Q: How does a small helical protein grip a site where greasy leucine, isoleucine and proline side chains lie among charged ones? The target is the bacterial UPF0311 protein H0X00_16435, and the starting design is a 92-residue minibinder.

Target: MPAELAYAFSYTGRLKEPLTIGGPYGNRTVFEVIDGKVDGLGLGGEVRSGGADWMLIGADGWARLDVRAQITLSDGAAIYAYYHGFLEINEAVQAWLARDEMTSYGDHYFRTSPRFETGHPDYQWLTHTLFVGEGHFLPNRTVEYRVFKVT

Starting binder: SERADDADLSDPEKGYFYPFMAVAKKAIRKKAREKGRDREESVRALKRDLRRRARKHLREAKAESPDGKLSMFQIAEAVYEALMEVKEEYLS

In silico complex, binder last:
Amino acid sequence: MPAELAYAFSYTGRLKEPLTIGGPYGNRTVFEVIDGKVDGLGLGGEVRSGGADWMLIGADGWARLDVRAQITLSDGAAIYAYYHGFLEINEAVQAWLARDEMTSYGDHYFRTSPRFETGHPDYQWLTHTLFVGEGHFLPNRTVEYRVFKVT
Amino acid sequence: SERADDADLSDPEKGYFYPFMAVAKKAIRKKAREKGRDREESVRALKRDLRRRARKHLREAKAESPDGKLSMFQIAEAVYEALMEVKEEYLS
């Protein structure tokens, strides 16, 4: 059977005002995580502060995500998440950046390849599963992802 | 002046200006082809007017700011507003 995508869980990240680094490779812009929620993984949990997206925003209208984040679940599990991805900076995304106007998953190309690490035995399956993420934007400078496992 | 034009925007301002313009450049090239106009000249005109409008919105926002500084979201808003004006004028 060919590989298929199955929904696994979702999470949000509320973002600080970004820090523009700039530089010779494009507009390096850091979005630090304030907090977030995890739903659909165990009993759920929180996205901790201290992670960020070291995003590279190109003059071609595409952002290249470079994210590291940490999650604590209600049952005590700690999970390290890291990923790359691509985001098309189309009119819907521009409106969110400019005016905090929410988007829907189908409004733009926003795809990631998340990886997860944990030492918690109940979530060991995360460490040997491939994932695809899809993102969209909510009000209050919040990104939401739905994560699909490759089966 | 193309270099003088670029020097008039700060690095954060350029960081929103060029990515936001990319979609509009594609659209203006398509419209220029449909109207029998020079594509590169149409892009240059769009960029020039977008820059002028973005600078106006940025100046107005800075004048209203208590310390003359803008957040990255305020910069994005100024560029976005300029872009909407240019799209209405050139692509409607």

A: It must cover nonpolar surface without stranding charges. All structures and binding outcomes here are computed estimates, not measurements. Substituted residues always belong to the binder, and the partners they touch to the target.

Q: The first candidate has valine in place of Ala22, arginine in place of Glu77 and aspartate in place of Glu81. The originals touch Asp60, Ala98 and Arg99, respectively. Is predicted binding increased, decreased or unchanged?

A: Greatly decreased, with no reliable pose. The new arginine may repel the target's Arg99.

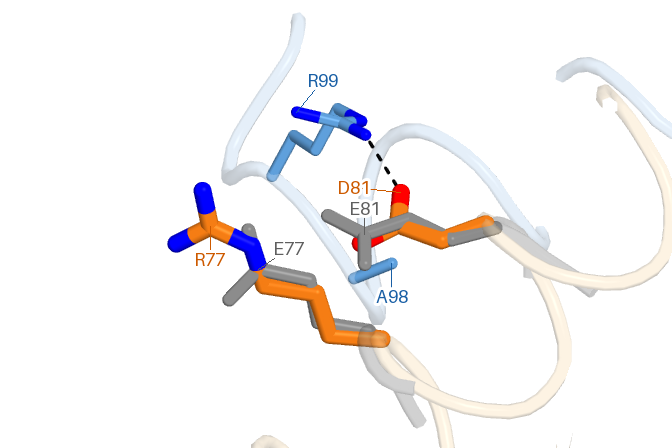
Arginine in place of Glu77 and aspartate in place of Glu81 near Ala98 and Arg99, with old side chains gray, new ones orange and target residues blue. Each close-up shows one of several predicted models, with close polar atoms joined by dashes; the discussion ignores those that don't recur across predictions.

Q: Take arginine in place of Pro19, glycine in place of Ala22 and isoleucine in place of Ala76, which contact Ile57, Asp60 and Leu97. Does the modelled binder hold on as well?

A: No, far less well. Arg19 hydrogen-bonds to Asp60's backbone and Ile76 adds Gln94, but Gly22 loses contact and the binder shifts. The larger side chains may force that movement.

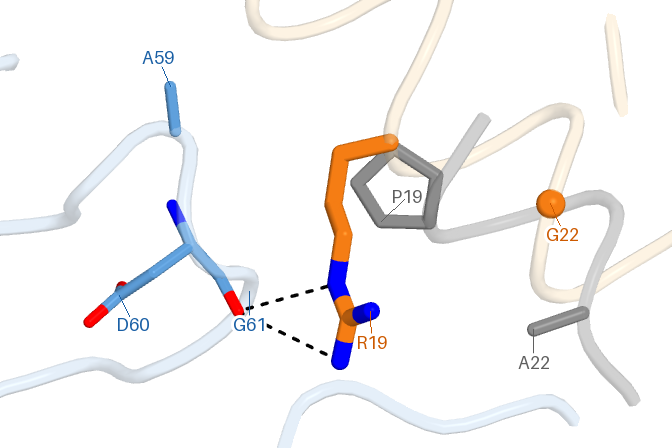
Arginine in place of Pro19 and glycine in place of Ala22 near Ala59, Asp60 and Gly61, with the old binder overlaid on the new pose.

Q: Do glutamate in place of Pro12, methionine in place of Phe20 and tyrosine in place of Glu81 affect predicted binding? Pro12 grazes Thr20, Phe20 rests against Ile89, Gln94 and Leu97, and Glu81 pairs with Arg99.

A: Yes, they weaken it sharply, leaving no dependable pose. Losing both a buried ring and a salt bridge could explain it.

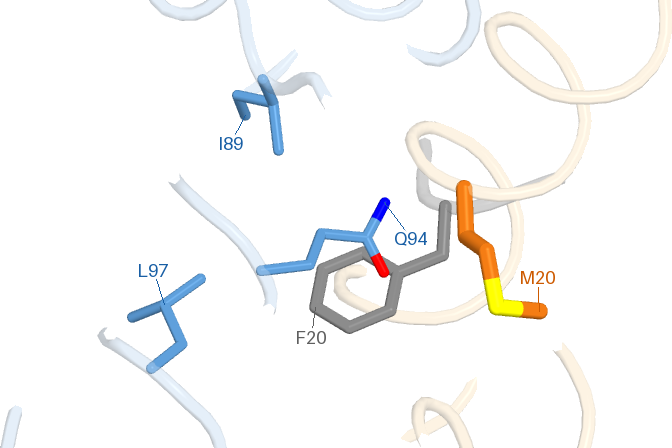
Methionine in place of Phe20, with Ile89, Gln94 and Leu97.

Q: Classify valine in place of Ala22, aspartate in place of Glu81 and glutamine in place of Met84. The first two meet Asp60 and Arg99; Met84 has no steady partner.

A: Predicted binding increases, making this the current lead. Val22 still meets Asp60, Asp81 keeps the salt bridge, and Gln84 brushes Glu91. None earns sole credit, but the first candidate shared Val22 and Asp81, casting suspicion on its Arg77.

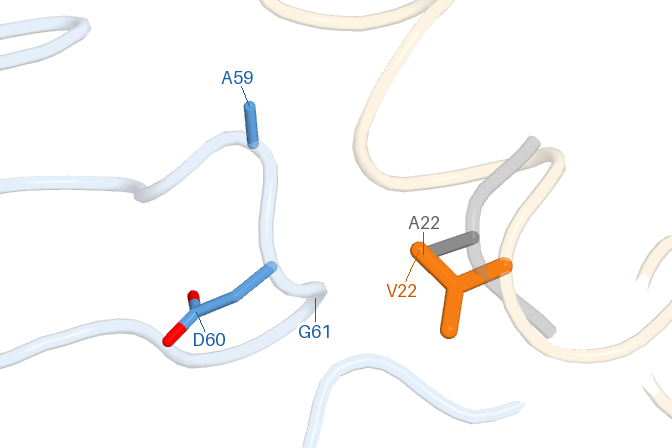
Valine in place of Ala22, with Ala59, Asp60 and Gly61.

Q: Does the grip survive tyrosine in place of Gly15, tyrosine in place of Ser71 and glutamate in place of Asp81? Gly15 skims Asn27 and Ile57, Ser71 meets Glu17, and Asp81 pairs with Arg99.

A: No, it is predicted to be far weaker, and the pose is uncertain. Rings may not fit where such small residues sit.

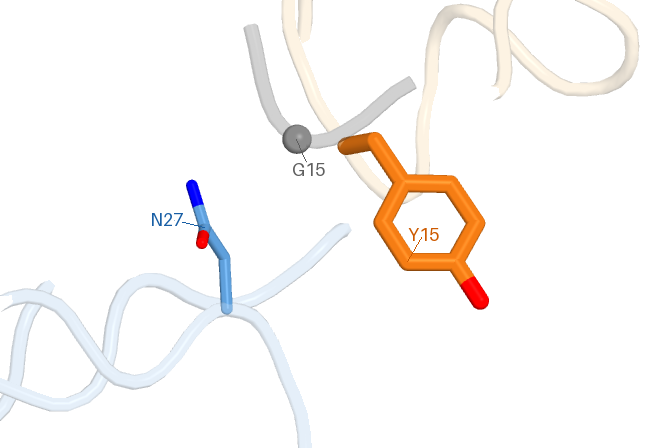
Tyrosine in place of Gly15 near Asn27, with the variant overlaid on the earlier pose.

Q: Consider isoleucine in place of Val22, aspartate in place of Phe73 and phenylalanine in place of Tyr80. Val22 touches Asp60; Phe73 covers Glu17, Pro18 and Arg141; Tyr80 lies along Gln94, Ala95, Ala98 and Arg99. Any effect?

A: Yes, a steep predicted loss, without a credible pose. Aspartate probably cannot replace a ring's packing, and may repel Glu17.

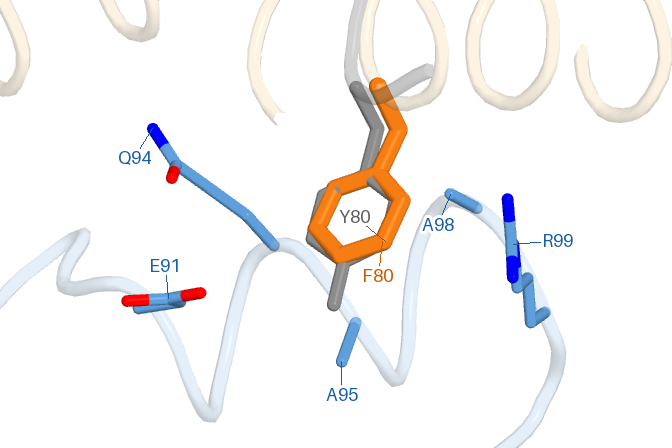
Phenylalanine in place of Tyr80, with Glu91, Gln94, Ala95, Ala98 and Arg99.

Q: How would you classify glycine in place of Tyr18, tryptophan in place of Tyr80 and glutamate in place of Asp81? Tyr18 leans on Ala59, Tyr80 on the target's helix and Asp81 on Arg99.

A: Computed binding is greatly decreased, and no convincing pose emerges. Glycine removes packing and may loosen the binder's helix, while tryptophan may fit poorly.

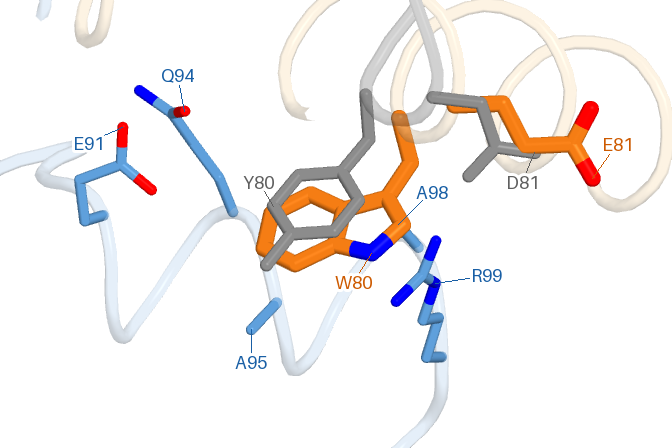
Tryptophan in place of Tyr80 and glutamate in place of Asp81 near Gln94, Ala98 and Arg99, overlaid on the earlier pose.

Q: Does it hold as well with isoleucine in place of Tyr18, tyrosine in place of Phe20 and histidine in place of Met72? Tyr18 touches Ala59; Phe20 touches Ile89, Gln94 and Leu97; Met72 touches Glu17, Pro18 and Thr20.

A: No, the predicted hold is much poorer. Ile18 keeps Ala59 and His72 hydrogen-bonds to Thr20, but Tyr20 loses Ile89 and Leu97. Its hydroxyl may be unwelcome on that greasy patch.

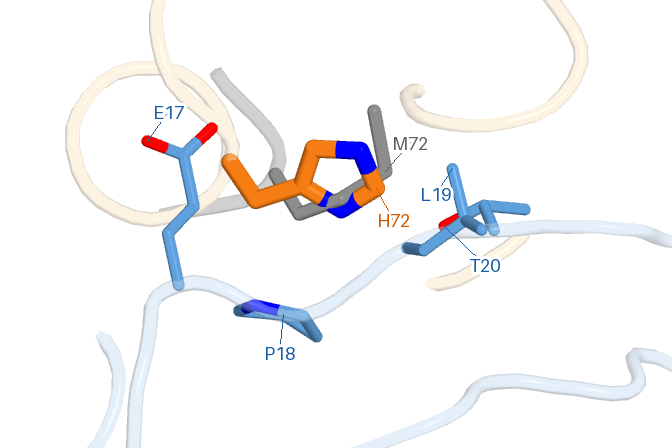
Histidine in place of Met72, with Glu17, Pro18, Leu19 and Thr20.

Q: Do glutamate in place of Asp11, valine in place of Tyr16 and alanine in place of Pro19 do anything? Asp11 has no regular partner, Tyr16 grazes Pro18, Asn27 and Leu97, and Pro19 presses on Ile57 and Ala59.

A: Yes, they strengthen predicted binding, and join Val22, Asp81 and Gln84 in the current lead. The new residues make little or no contact, but the binder's Val23 now reaches Glu91, its Ser71 hydrogen-bonds to Glu17, and its Met72 trades Thr20 for Leu97. Trimming bulk perhaps lets the helices settle.

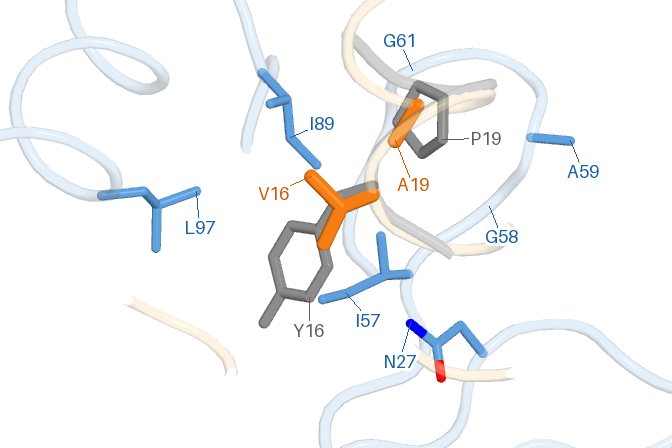
Alanine in place of Pro19 and valine in place of Tyr16, with Asn27, Ile57, Ala59, Ile89 and Leu97.

Q: Classify serine in place of Pro12, aspartate in place of Glu77 and glutamate in place of Asp81, whose partners are Thr20, Ala98 and Arg99.

A: Greatly decreased, by prediction. Both acids pair with Arg99, but Ser12 only skims the surface, and the binder's Tyr18, Phe20 and Val22 lose packing. An extra salt bridge apparently cannot compensate.

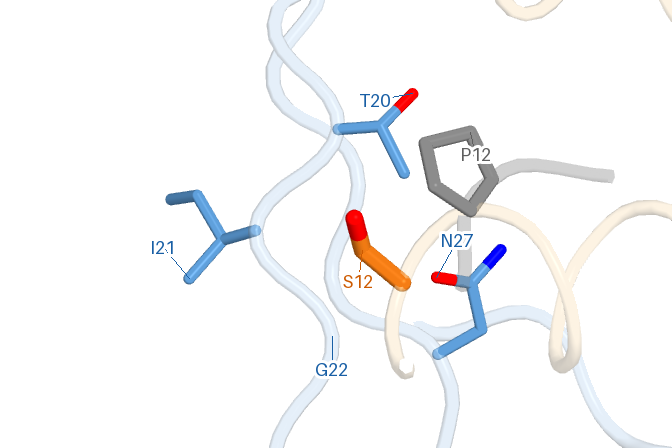
Serine in place of Pro12, with Thr20, Ile21, Gly22 and Asn27.

Q: Is the hold maintained with isoleucine in place of Val22, alanine in place of Phe73 and glutamate in place of Asp81? Val22 meets Asp60 and Gly61; Phe73 spans Glu17, Pro18, Phe31, Leu97 and Arg141; Asp81 meets Arg99.

A: No, it is expected to be far weaker. The salt bridge persists, but Ile22 and Ala73 make only glancing contact. The missing ring probably leaves a hollow.

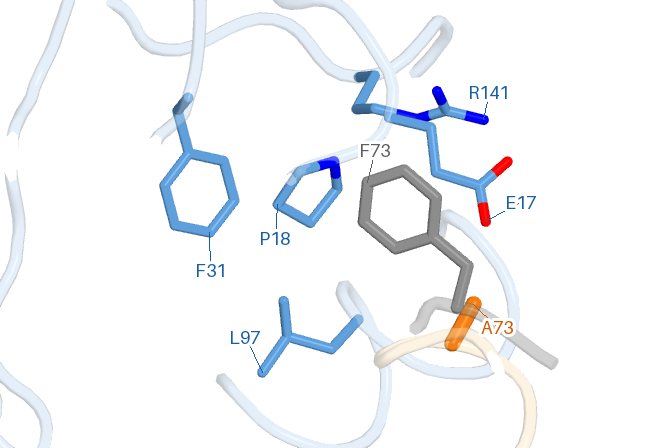
Alanine in place of Phe73, with Glu17, Pro18, Phe31, Leu97 and Arg141.

Q: Do serine in place of Pro12, glutamine in place of Met72 and proline in place of Ala76 matter? Pro12 touches Thr20, Met72 touches Pro18 and Leu97, and Ala76 touches Leu97 and Ala98.

A: Yes, modelled binding weakens severely, with no trustworthy pose. Proline may kink the binder's helix, and glutamine brings polarity to a greasy spot.

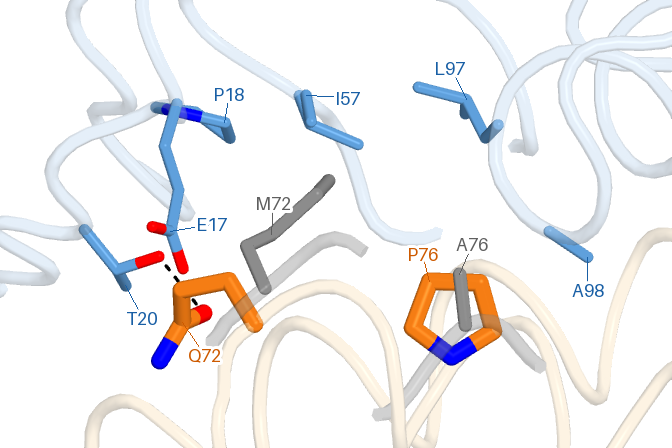
Glutamine in place of Met72 and proline in place of Ala76, with Pro18, Leu97 and Ala98.

Q: Classify valine in place of Tyr18, leucine in place of Met72 and aspartate in place of Glu77. Tyr18 contacts Ala59, Met72 bridges Pro18 and Leu97, and Glu77 contacts Ala98.

A: Predicted binding is decreased. Asp77 pairs with Arg99, but Val18 hardly reaches Ala59 and Leu72 loses Leu97. The shorter side chains seem to sacrifice packing.

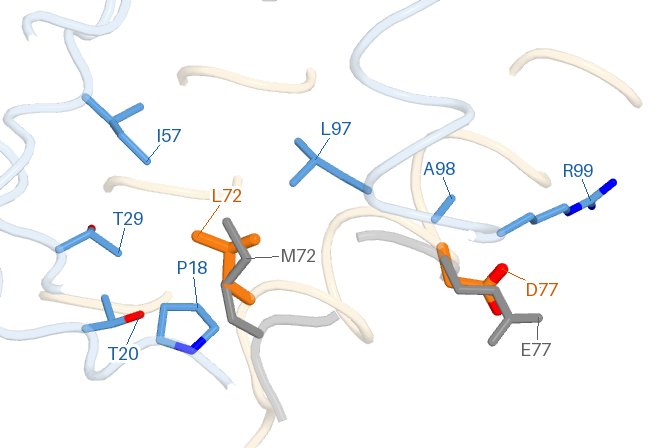
Leucine in place of Met72 and aspartate in place of Glu77, with Pro18, Leu97, Ala98 and Arg99.

Q: Does it hold equally with asparagine in place of Phe20, asparagine in place of Val23 and glycine in place of Ala76? Phe20 contacts Ile89, Gln94 and Leu97; Val23 contacts Glu91; Ala76 contacts Leu97 and Ala98.

A: No, far less well in the prediction. Asn20 hydrogen-bonds to Gln94, and Asn23 to the backbone of Gly61 and Ile89, while Gly76 scarcely reaches Leu97. Those bonds probably cannot repay the lost nonpolar burial.

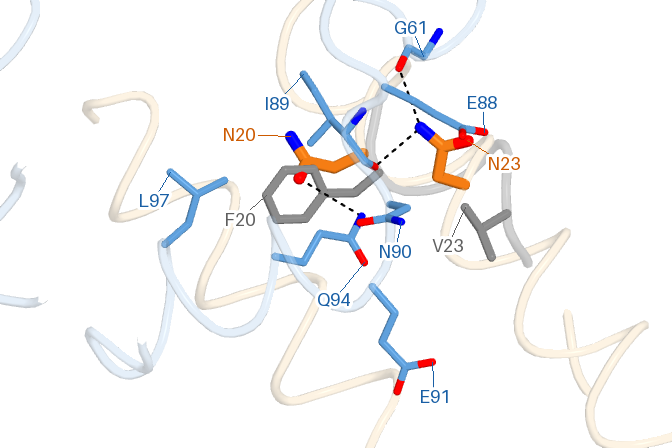
Asparagine in place of both Val23 and Phe20, with Gly61, Ile89, Glu91, Gln94 and Leu97.

Q: Does anything follow from histidine in place of Gly15, asparagine in place of Phe20 and valine in place of Glu77? Gly15 brushes Asn27, Phe20 covers the Ile89 patch, and Glu77 meets Ala98.

A: Yes, predicted binding weakens greatly and the pose is unresolved. Histidine may crowd Asn27 while asparagine underfills the patch.

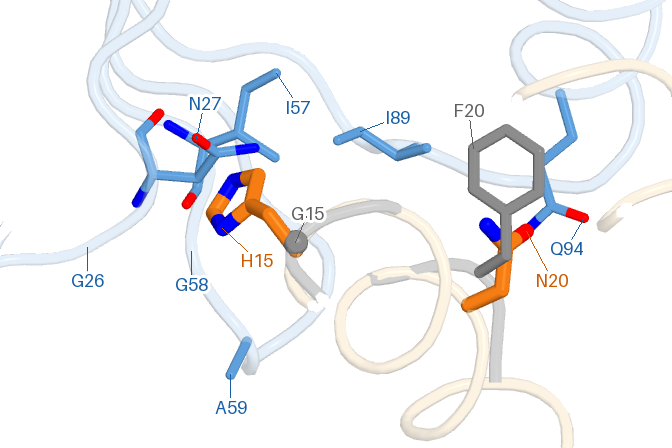
Asparagine in place of Phe20 and histidine in place of Gly15 near Asn27, Ile89 and Gln94, overlaid on the earlier pose.

Q: Classify leucine in place of Phe20, tryptophan in place of Ala76 and tyrosine in place of Asp81. Phe20 and Ala76 share Leu97, and Asp81 pairs with Arg99.

A: Computed binding is greatly decreased, with no reliable pose. Tryptophan probably lacks room, and tyrosine cannot form the salt bridge.

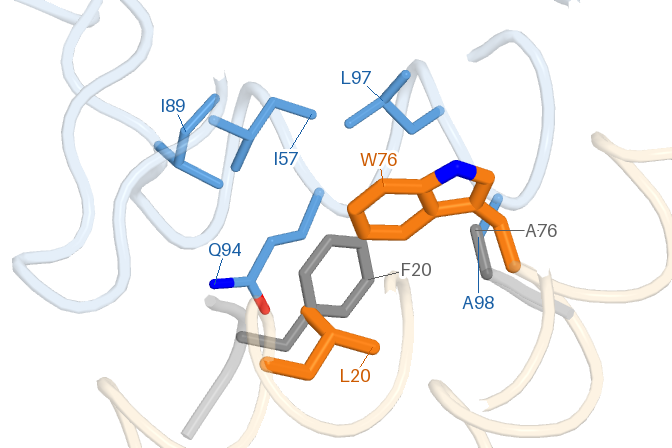
Leucine in place of Phe20 and tryptophan in place of Ala76, with Ile89, Gln94, Leu97 and Ala98.

Q: Which design is best overall?

A: The current lead, carrying Glu11, Val16, Ala19, Val22, Asp81 and Gln84. Its interface is modelled with confidence, and its predicted binding is far better than the starting design's.

Final binder: SERADDADLSEPEKGVFYAFMVVAKKAIRKKAREKGRDREESVRALKRDLRRRARKHLREAKAESPDGKLSMFQIAEAVYDALQEVKEEYLS

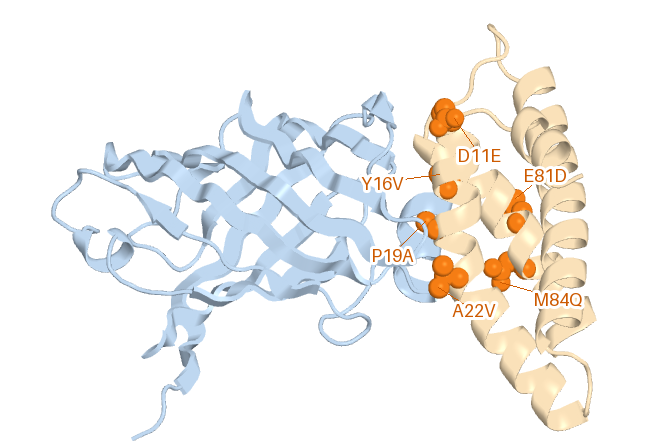
The final complex, with the target pale blue, the binder pale orange and side chains that differ from the start as orange spheres.

Q: What does this target want from a binder?

A: The predictions favor nonpolar packing around the target's Pro18, Ile89 and Leu97, supplied by the binder's Phe20, Met72 and Phe73. They also favor tyrosines at binder positions 18 and 80, against Ala59 and the target's helix, and small residues at 15, 19 and 76, with valine at 22. Charge pairs finish the interface: the binder's Asp81 with Arg99, and its Lys87 with Glu91.

They disfavor bulk at the small positions, proline or glycine at 76, arginine at 77, and trading packing for extra polar bonds. Because substitutions always come in groups, each single-position preference remains an inference.